Mutating a nanobody against a staphylococcal DNA-binding protein

The target is single-stranded DNA-binding protein from Staphylococcus epidermidis.

Target sequence: MLNKIVIVGRMTKDAQIYEKEDNKIATFCVATERNYKDDNNEISTDYLLCKAFGKTATNIEKYTSQGTLVGITGQMRSRKYEKEGQTHFVTELYVETIKFMSPKNKNNETPSDNQFENNTYQPDDLEIIHI

Starting nanobody, numbered sequentially along the chain: QLQLQESGPGLVKPSETLSLTCTVSGGSIFEPYVAWGWIRQPPGKGLEWIGHILFIGNLYYNPSLENRVTISVDTSKNQFSLKLSSVTAADTAVYYCARDDINDPEKSHRGQGTLVTVSS

Predicted structure:
Amino acid sequence: MLNKIVIVGRMTKDAQIYEKEDNKIATFCVATERNYKDDNNEISTDYLLCKAFGKTATNIEKYTSQGTLVGITGQMRSRKYEKEGQTHFVTELYVETIKFMSPKNKNNETPSDNQFENNTYQPDDLEIIHI
Amino acid sequence: QLQLQESGPGLVKPSETLSLTCTVSGGSIFEPYVAWGWIRQPPGKGLEWIGHILFIGNLYYNPSLENRVTISVDTSKNQFSLKLSSVTAADTAVYYCARDDINDPEKSHRGQGTLVTVSS
């Protein structure tokens, strides 16, 4: 069956990292803008929950932070979680490949030629819009 | 330090709508894989889950309440809310707001609670 997702977008926050025996898991959200304006002349943003495992999770922890631009391929999957004895479902993107398309935002020491007093790299302009 | 604080009227008349707000401080409500929800404890009884919203709009309600409950989020104010319509004396309880990480079901964060009395 066909189940493939390809997105480019920005991380909304630093990834949450879980370590379980020898497995590392990264969970995060990617904001991706639609290519059109809505009825209010505004661009809508989609917020996609993402999960990565193993080496991919390690690289996400190491090379990304809030605002990092990423290109992702993977599959949409549904899983269960339990709360107070009731079953609920969440749909998430299982990451197969990821490309880091911008530098890690925080503590980036690659200066811009236009920065005189600070060696602080300006973060990418990722703004969290209302859900 | 993450904190959750309930606010709203402590007295509601029968048949009206109970309305509560939870203000989140020390963290952002716009947080992936986090469920924001409401629990209540009627006098002398155990905790009852009311419902929650997962990050981007998956709403889940206790089936016994689902026709009367609305949970909503205002990310600009870092708040989420509960509305429970058509209340009766059976809805008298201490109401708590909660934050749960769905990847670690043993974690929970809960407000101090607020007593809401339904009375004429």

All structures and mutation effects described here come from computational prediction, and none has been measured.

1. Q: Which direction does predicted binding move with K107S? A: Downward. Lys107, in the binder's CDR3 loop, has no stable partner, while serine there makes a backbone hydrogen bond to target Lys83. Elsewhere, binder Phe30 leaves target Thr12 and Tyr47, and binder Tyr33 loses its hydrogen bond to the backbone of target Cys50. These losses in CDR1 may outweigh the gains.

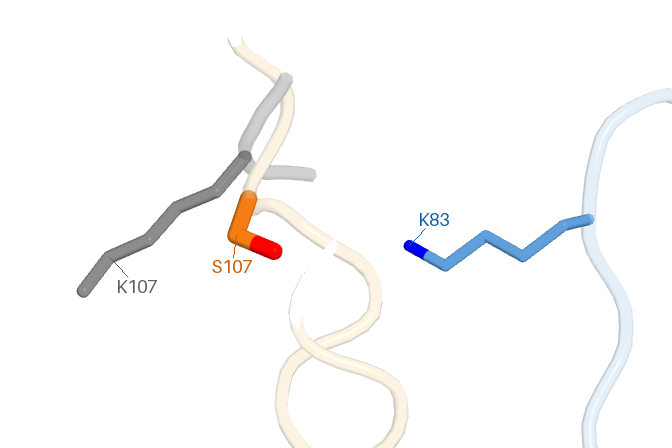
K107S beside target Lys83, with the old side chain gray, the new one orange and the target residue blue. Throughout, dashed lines are the polar contacts of just the one model drawn; the description keeps to bonds found in a majority of the models.

2. Q: Suppose E31D is swapped in. Would that be an upgrade for binding? A: No, a predicted downgrade. Glu31 in CDR1 only grazes target Lys13, and the shorter aspartate forms a salt bridge with it. However, binder Phe55 comes off target Cys29 and Leu49, and binder Leu54 off target Tyr81. A new charge pair may be poor compensation for that nonpolar packing.

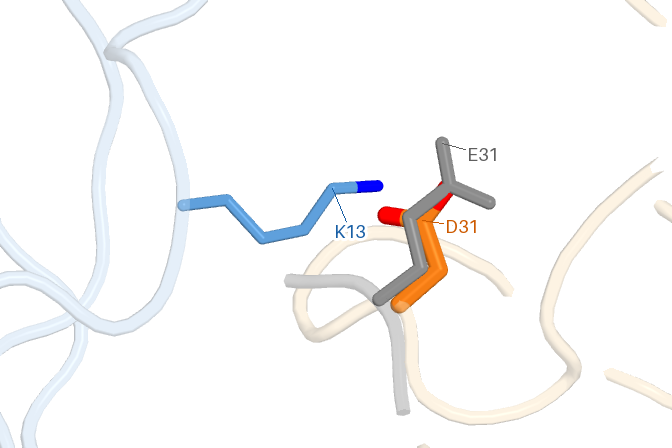
E31D beside target Lys13.

3. Q: What effect do F30S and P32S together have on affinity? A: Predicted affinity decreases sharply. In the parent sequence, CDR1 rests Phe30 against target Thr12 and Tyr47, and Pro32 against target Cys29. With two serines, the binder cannot be placed reliably. Losing an aromatic surface, losing proline's rigidity, or both could be responsible.

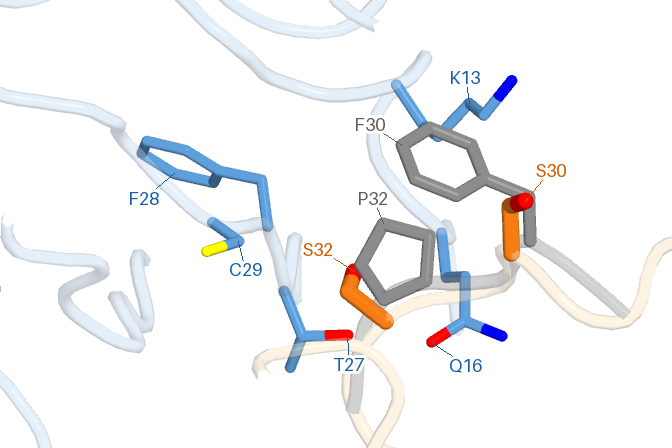
F30S and P32S, with the old binder overlaid on the new pose, near target Lys13, Gln16, Thr27, Phe28 and Cys29.

4. Q: Which way does modelled binding move with H52E and Y60Q? A: Nowhere; it stays about flat. In CDR2, Glu52 keeps histidine's hydrogen bond to target Tyr81, adds one to His88 and forms a salt bridge with Lys83. Binder Gln60, like tyrosine, touches target His88 and bonds to the Phe89 backbone, and it also bonds to His88. These polar gains may be offset by losses, including the hydrogen bond from binder Asp101 to target Tyr18. Neither mutation is kept.

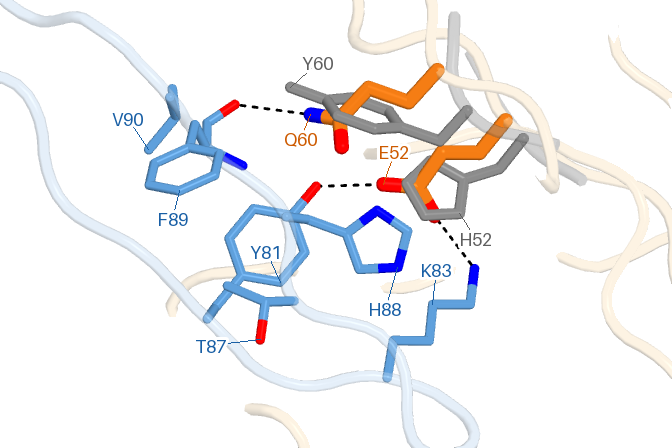
H52E and Y60Q among target Tyr81, Lys83, His88 and Phe89.

5. Q: Would swapping in Y60M be an upgrade for binding? A: No, it is modelled as a downgrade. Methionine still lies against target His88, but tyrosine's hydrogen bond to the target Phe89 backbone is gone. Binder His52 and Leu54 also lose their packing against target Lys83 and Tyr81, respectively. The contacts do not establish which loss, if any, matters.

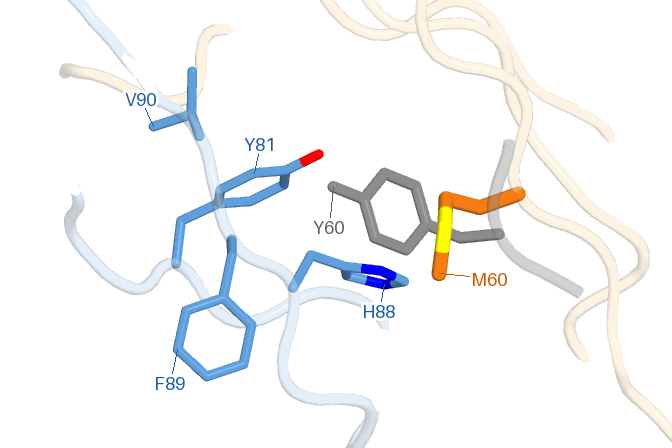
Y60M with target Tyr81, His88, Phe89 and Val90.

6. Q: How do Y60D and S108D together affect affinity? A: Predicted affinity increases, and this variant becomes the parent sequence. Binder Asp60 trades tyrosine's contacts for a hydrogen bond to target His88. In CDR3, where Ser108 has no lasting partner, Asp108 forms a salt bridge with target Lys83. The binder shifts: its Asp101 gains a backbone hydrogen bond to Lys83, while its Asp100 gives up a salt bridge to that lysine and ends up near target Glu84. Acidic side chains plausibly suit this lysine and histidine, though the variant cannot divide the credit.

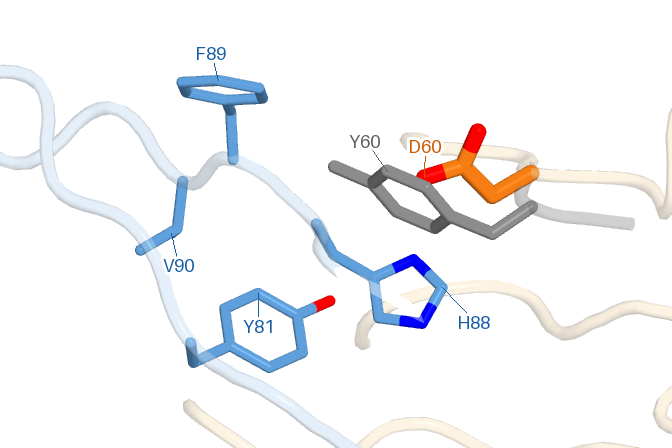
Y60D with target Tyr81, His88, Phe89 and Val90.

7. Q: Which direction does computed binding move with I56P? A: Probably downward. Ile56 in CDR2 leans on target Tyr47. Proline keeps that contact and also reaches target Leu49, but binder His52 stops packing against target Tyr81. Proline restricts the backbone and removes an amide hydrogen, which may suit this loop poorly.

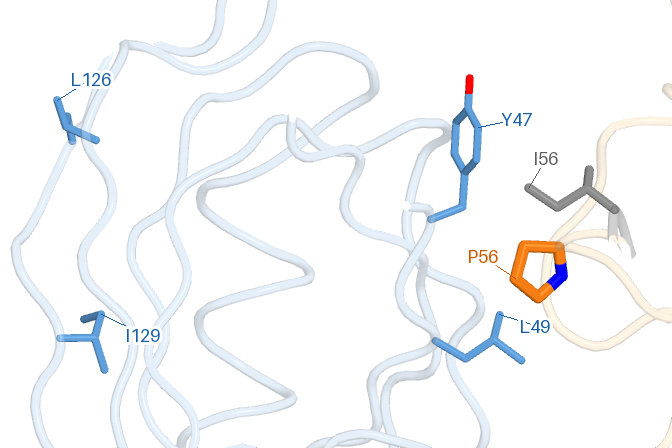
I56P with target Tyr47, Leu49, Leu126 and Ile129.

8. Q: Suppose F55G and L59T go in together. Is that an upgrade for binding? A: No, a large predicted downgrade. Phe55 in CDR2 covers target Cys29 and Leu49, and glycine has no side chain to do so. Binder position 59 has no stable contact with either residue in place. The pose changes, and binder Tyr33 loses its hydrogen bond to target Glu92. Uncovering the nonpolar patch is the likelier cause, though neither mutation is tested alone.

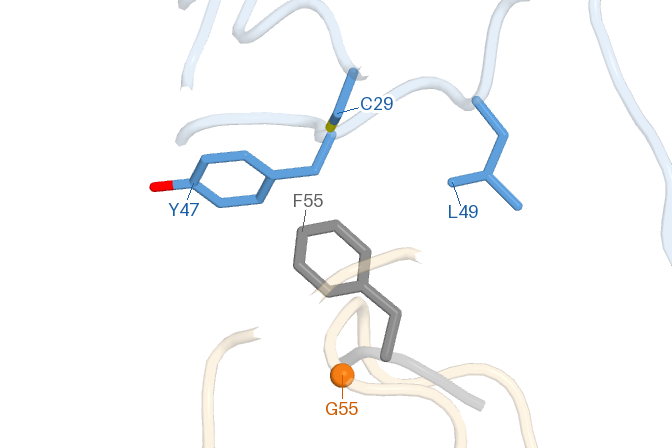
F55G with target Cys29, Tyr47 and Leu49.

9. Q: Where does predicted binding go with the reversion D60Y? A: Probably downward. Tyrosine recovers its packing against target His88 and its bond to the Phe89 backbone, at the cost of aspartate's hydrogen bond to His88. The backbone bond between binder Asp101 and target Lys83 also disappears. Because binder Asp108 is unchanged, this suggests that Asp60 helps in its own right, perhaps by letting the binder settle differently.

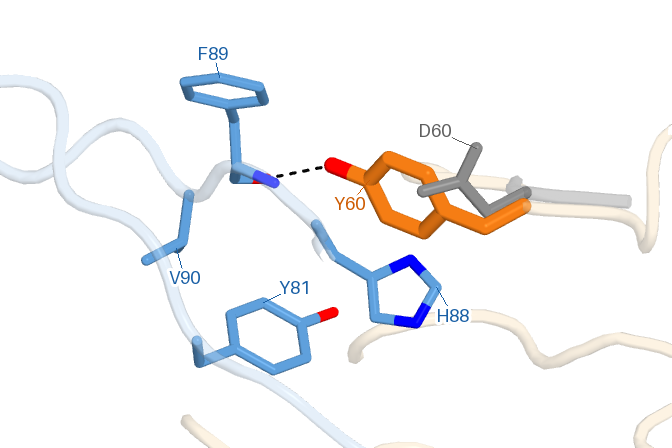
D60Y with target Tyr81, His88, Phe89 and Val90.

10. Q: What is the effect of E31T and I56K on affinity? A: Computed affinity decreases greatly. Binder Glu31 has no persistent contact in the parent sequence, whereas Ile56 sits against target Tyr47. The variant has no dependable pose from which to read new contacts. Putting a charge at a nonpolar contact is a plausible cause, but this pair alone cannot show it.

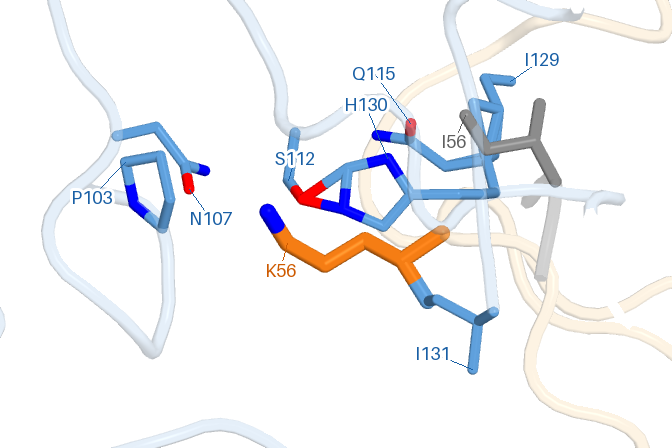
I56K, with the old binder overlaid on the new pose, near target Pro103, Asn107, Ser112, Gln115 and Ile129.

11. Q: Which direction does modelled binding move with Y33W and P105V? A: Steeply downward. Tyr33 in CDR1 lies against target Thr27, Leu49 and Glu92, with hydrogen bonds to Glu92 and the Cys50 backbone. Tryptophan keeps the packing and adds target Lys51, but makes neither bond. In CDR3, position 105 only brushes target Lys83 as either proline or valine. The missing tyrosine hydroxyl is a natural suspect, although a loosened CDR3 could also contribute.

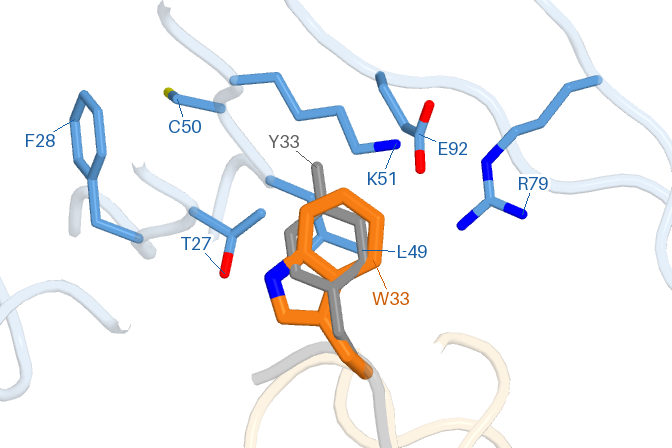
Y33W among target Thr27, Leu49, Cys50, Lys51 and Glu92.

12. Q: Would F30Q with F55V be an upgrade for binding? A: No, a severe downgrade is predicted. Binder Gln30 touches target Lys13 instead of phenylalanine's partners, Thr12 and Tyr47. Binder Val55 holds neither target Cys29 nor Leu49, so valine, though nonpolar, seems too short for the site. Either missing ring could account for the drop.

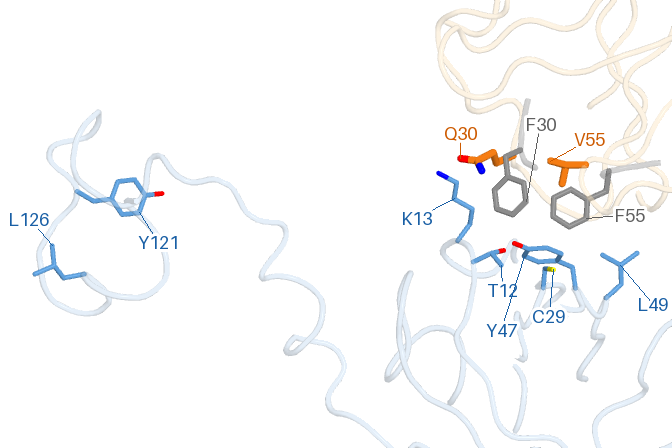
F30Q and F55V with target Thr12, Lys13, Cys29, Tyr47 and Leu49.

13. Q: How does affinity respond to E31T and L59T? A: Predicted affinity increases, and both mutations join the parent sequence. Neither position 31 in CDR1 nor position 59 in CDR2 holds the target before or after. Binder His52 and Leu54 even lose packing against target Tyr81 and Val90, respectively, so the contacts do not explain the gain. Threonine's branched side chain might influence the shape of either loop.

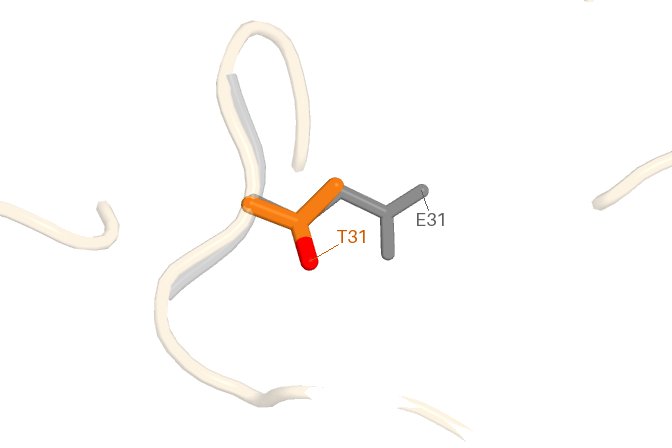
E31T, with no target residue near enough to draw.

14. Q: Which way does computed binding move with I56K alone? A: Far downward. With lysine replacing the isoleucine that meets target Tyr47, the binder has no trustworthy placement. This mutation is therefore enough to cause a loss like that in variant 10. A compact hydrocarbon probably fits against the tyrosine ring better than a long, flexible, charged chain.

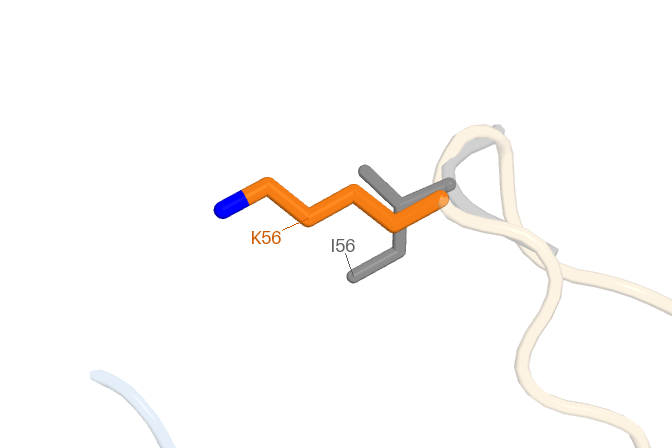
I56K, with the old binder overlaid on the new pose and no target residue near enough to draw.

15. Q: Suppose D100E is swapped in. Would that be an upgrade for binding? A: Yes, a slight predicted upgrade, which is carried forward. Asp100 in CDR3 touches target Lys83 and Glu84, bringing two negative charges close together. Glutamate stays against Lys83 but no longer crowds Glu84. Its extra methylene may let the same charge sit where it meets less repulsion.

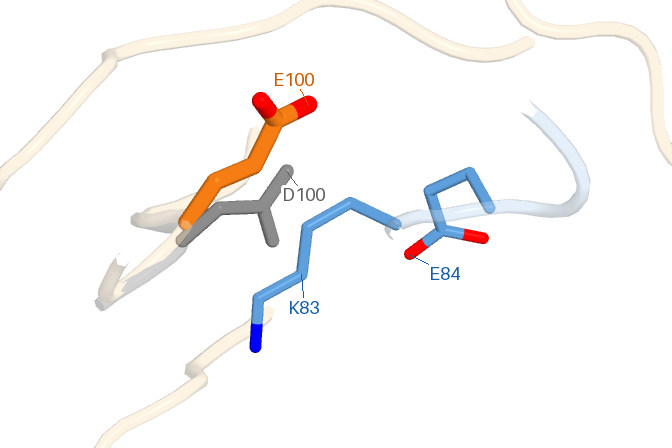
D100E with target Lys83 and Glu84.

16. Q: What does K107L do to affinity? A: It has no discernible effect on predicted affinity and is not kept. Lysine and leucine at this CDR3 position both merely skim target Gln16 and Tyr18. Binder Asp104 gains packing against target Tyr18, while binder Asp108 loses packing against target Lys83. Leucine apparently finds too little surface here to benefit from being nonpolar.

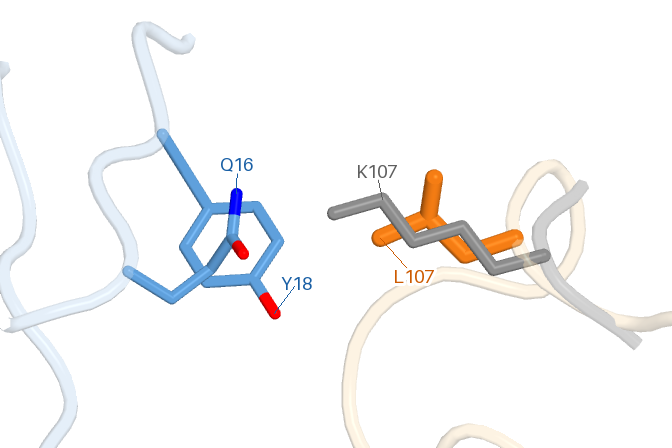
K107L with target Gln16 and Tyr18.

17. Q: Which direction does predicted binding move with I29V and I56K? A: Sharply downward. Ile29 in CDR1 has no regular target partner, while binder Ile56 rests on target Tyr47, and the variant's position on the target is uncertain. Since I56K alone does similar damage, lysine is the likely cause, and trimming position 29 to valine does not rescue it.

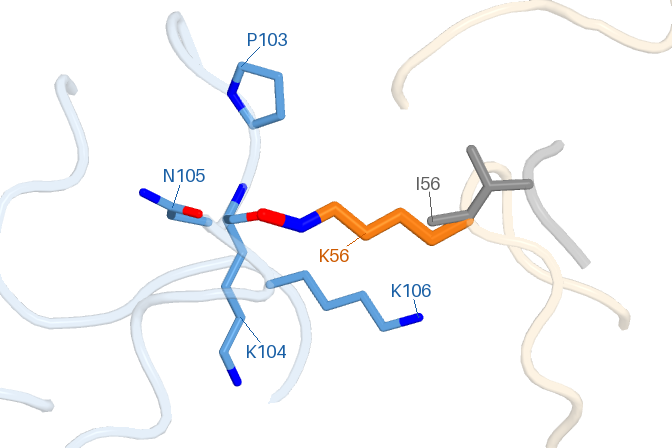
I56K, with the old binder overlaid on the new pose, near target Pro103, Lys104, Asn105 and Lys106.

18. Q: Would swapping in A35I be an upgrade for binding? A: No, a computed downgrade. Ala35 in CDR1 makes no stable contact, and the larger isoleucine only just reaches target Tyr81 and Lys83. Binder Glu100 now sits near the like charge of target Glu84, and binder Asp108 loses packing against target Lys83. The added bulk may be nudging CDR3 into a poorer arrangement.

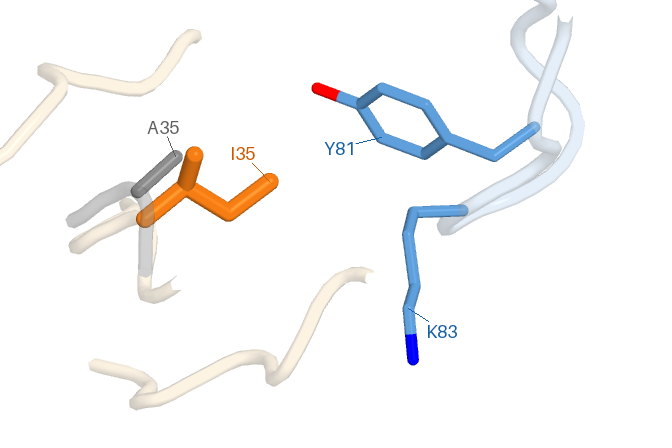
A35I with target Tyr81 and Lys83.

The best design overall is variant 15, which carries E31T, L59T, Y60D, D100E and S108D. It is predicted to bind far better than the starting nanobody, with a confidently modelled interface.

Final sequence: QLQLQESGPGLVKPSETLSLTCTVSGGSIFTPYVAWGWIRQPPGKGLEWIGHILFIGNTDYNPSLENRVTISVDTSKNQFSLKLSSVTAADTAVYYCAREDINDPEKDHRGQGTLVTVSS

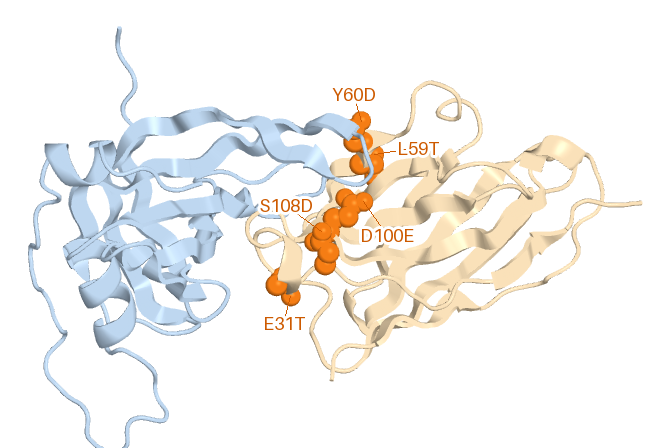
The whole final complex, with the target pale blue, the binder pale orange and the side chains that differ from the start as orange spheres.

Q: What does this target want from a binder? A: The predictions favor nonpolar cover for target Cys29, Tyr47 and Leu49, supplied by the rings of binder Phe30, Pro32 and Phe55 and by the branched Ile56. They also favor tyrosine at binder position 33, where it combines packing with hydrogen bonds to target Glu92 and the Cys50 backbone. Of these five positions, only 56 is tested by single mutations.

Around target Lys83 and Glu84, the predictions favor carefully placed charges. Binder Asp108 pairs with Lys83, binder Arg110 pairs with Glu84, and glutamate at binder position 100 keeps clear of Glu84. Nearby, the binder's framework residues Ile39 and Trp49 lie against Glu84, and its Trp49 and His52 meet target His88. In CDR3, Ile102 covers target Tyr81 and Val90, and Asn103 hydrogen-bonds to target Arg79. Aspartate is probably preferable to tyrosine at binder position 60, and threonines at 31 and 59 are favored as a pair, though none of the three is a steady contact in the final model.

The predictions disfavor lysine and probably proline at binder position 56, as well as Ile35, Asp31, Met60 and Ser107, and the variants that replace Phe30, Tyr33 or Phe55 all fare much worse. They also suggest that a new salt bridge or hydrogen bond is no assurance of improvement when existing packing is lost along with it.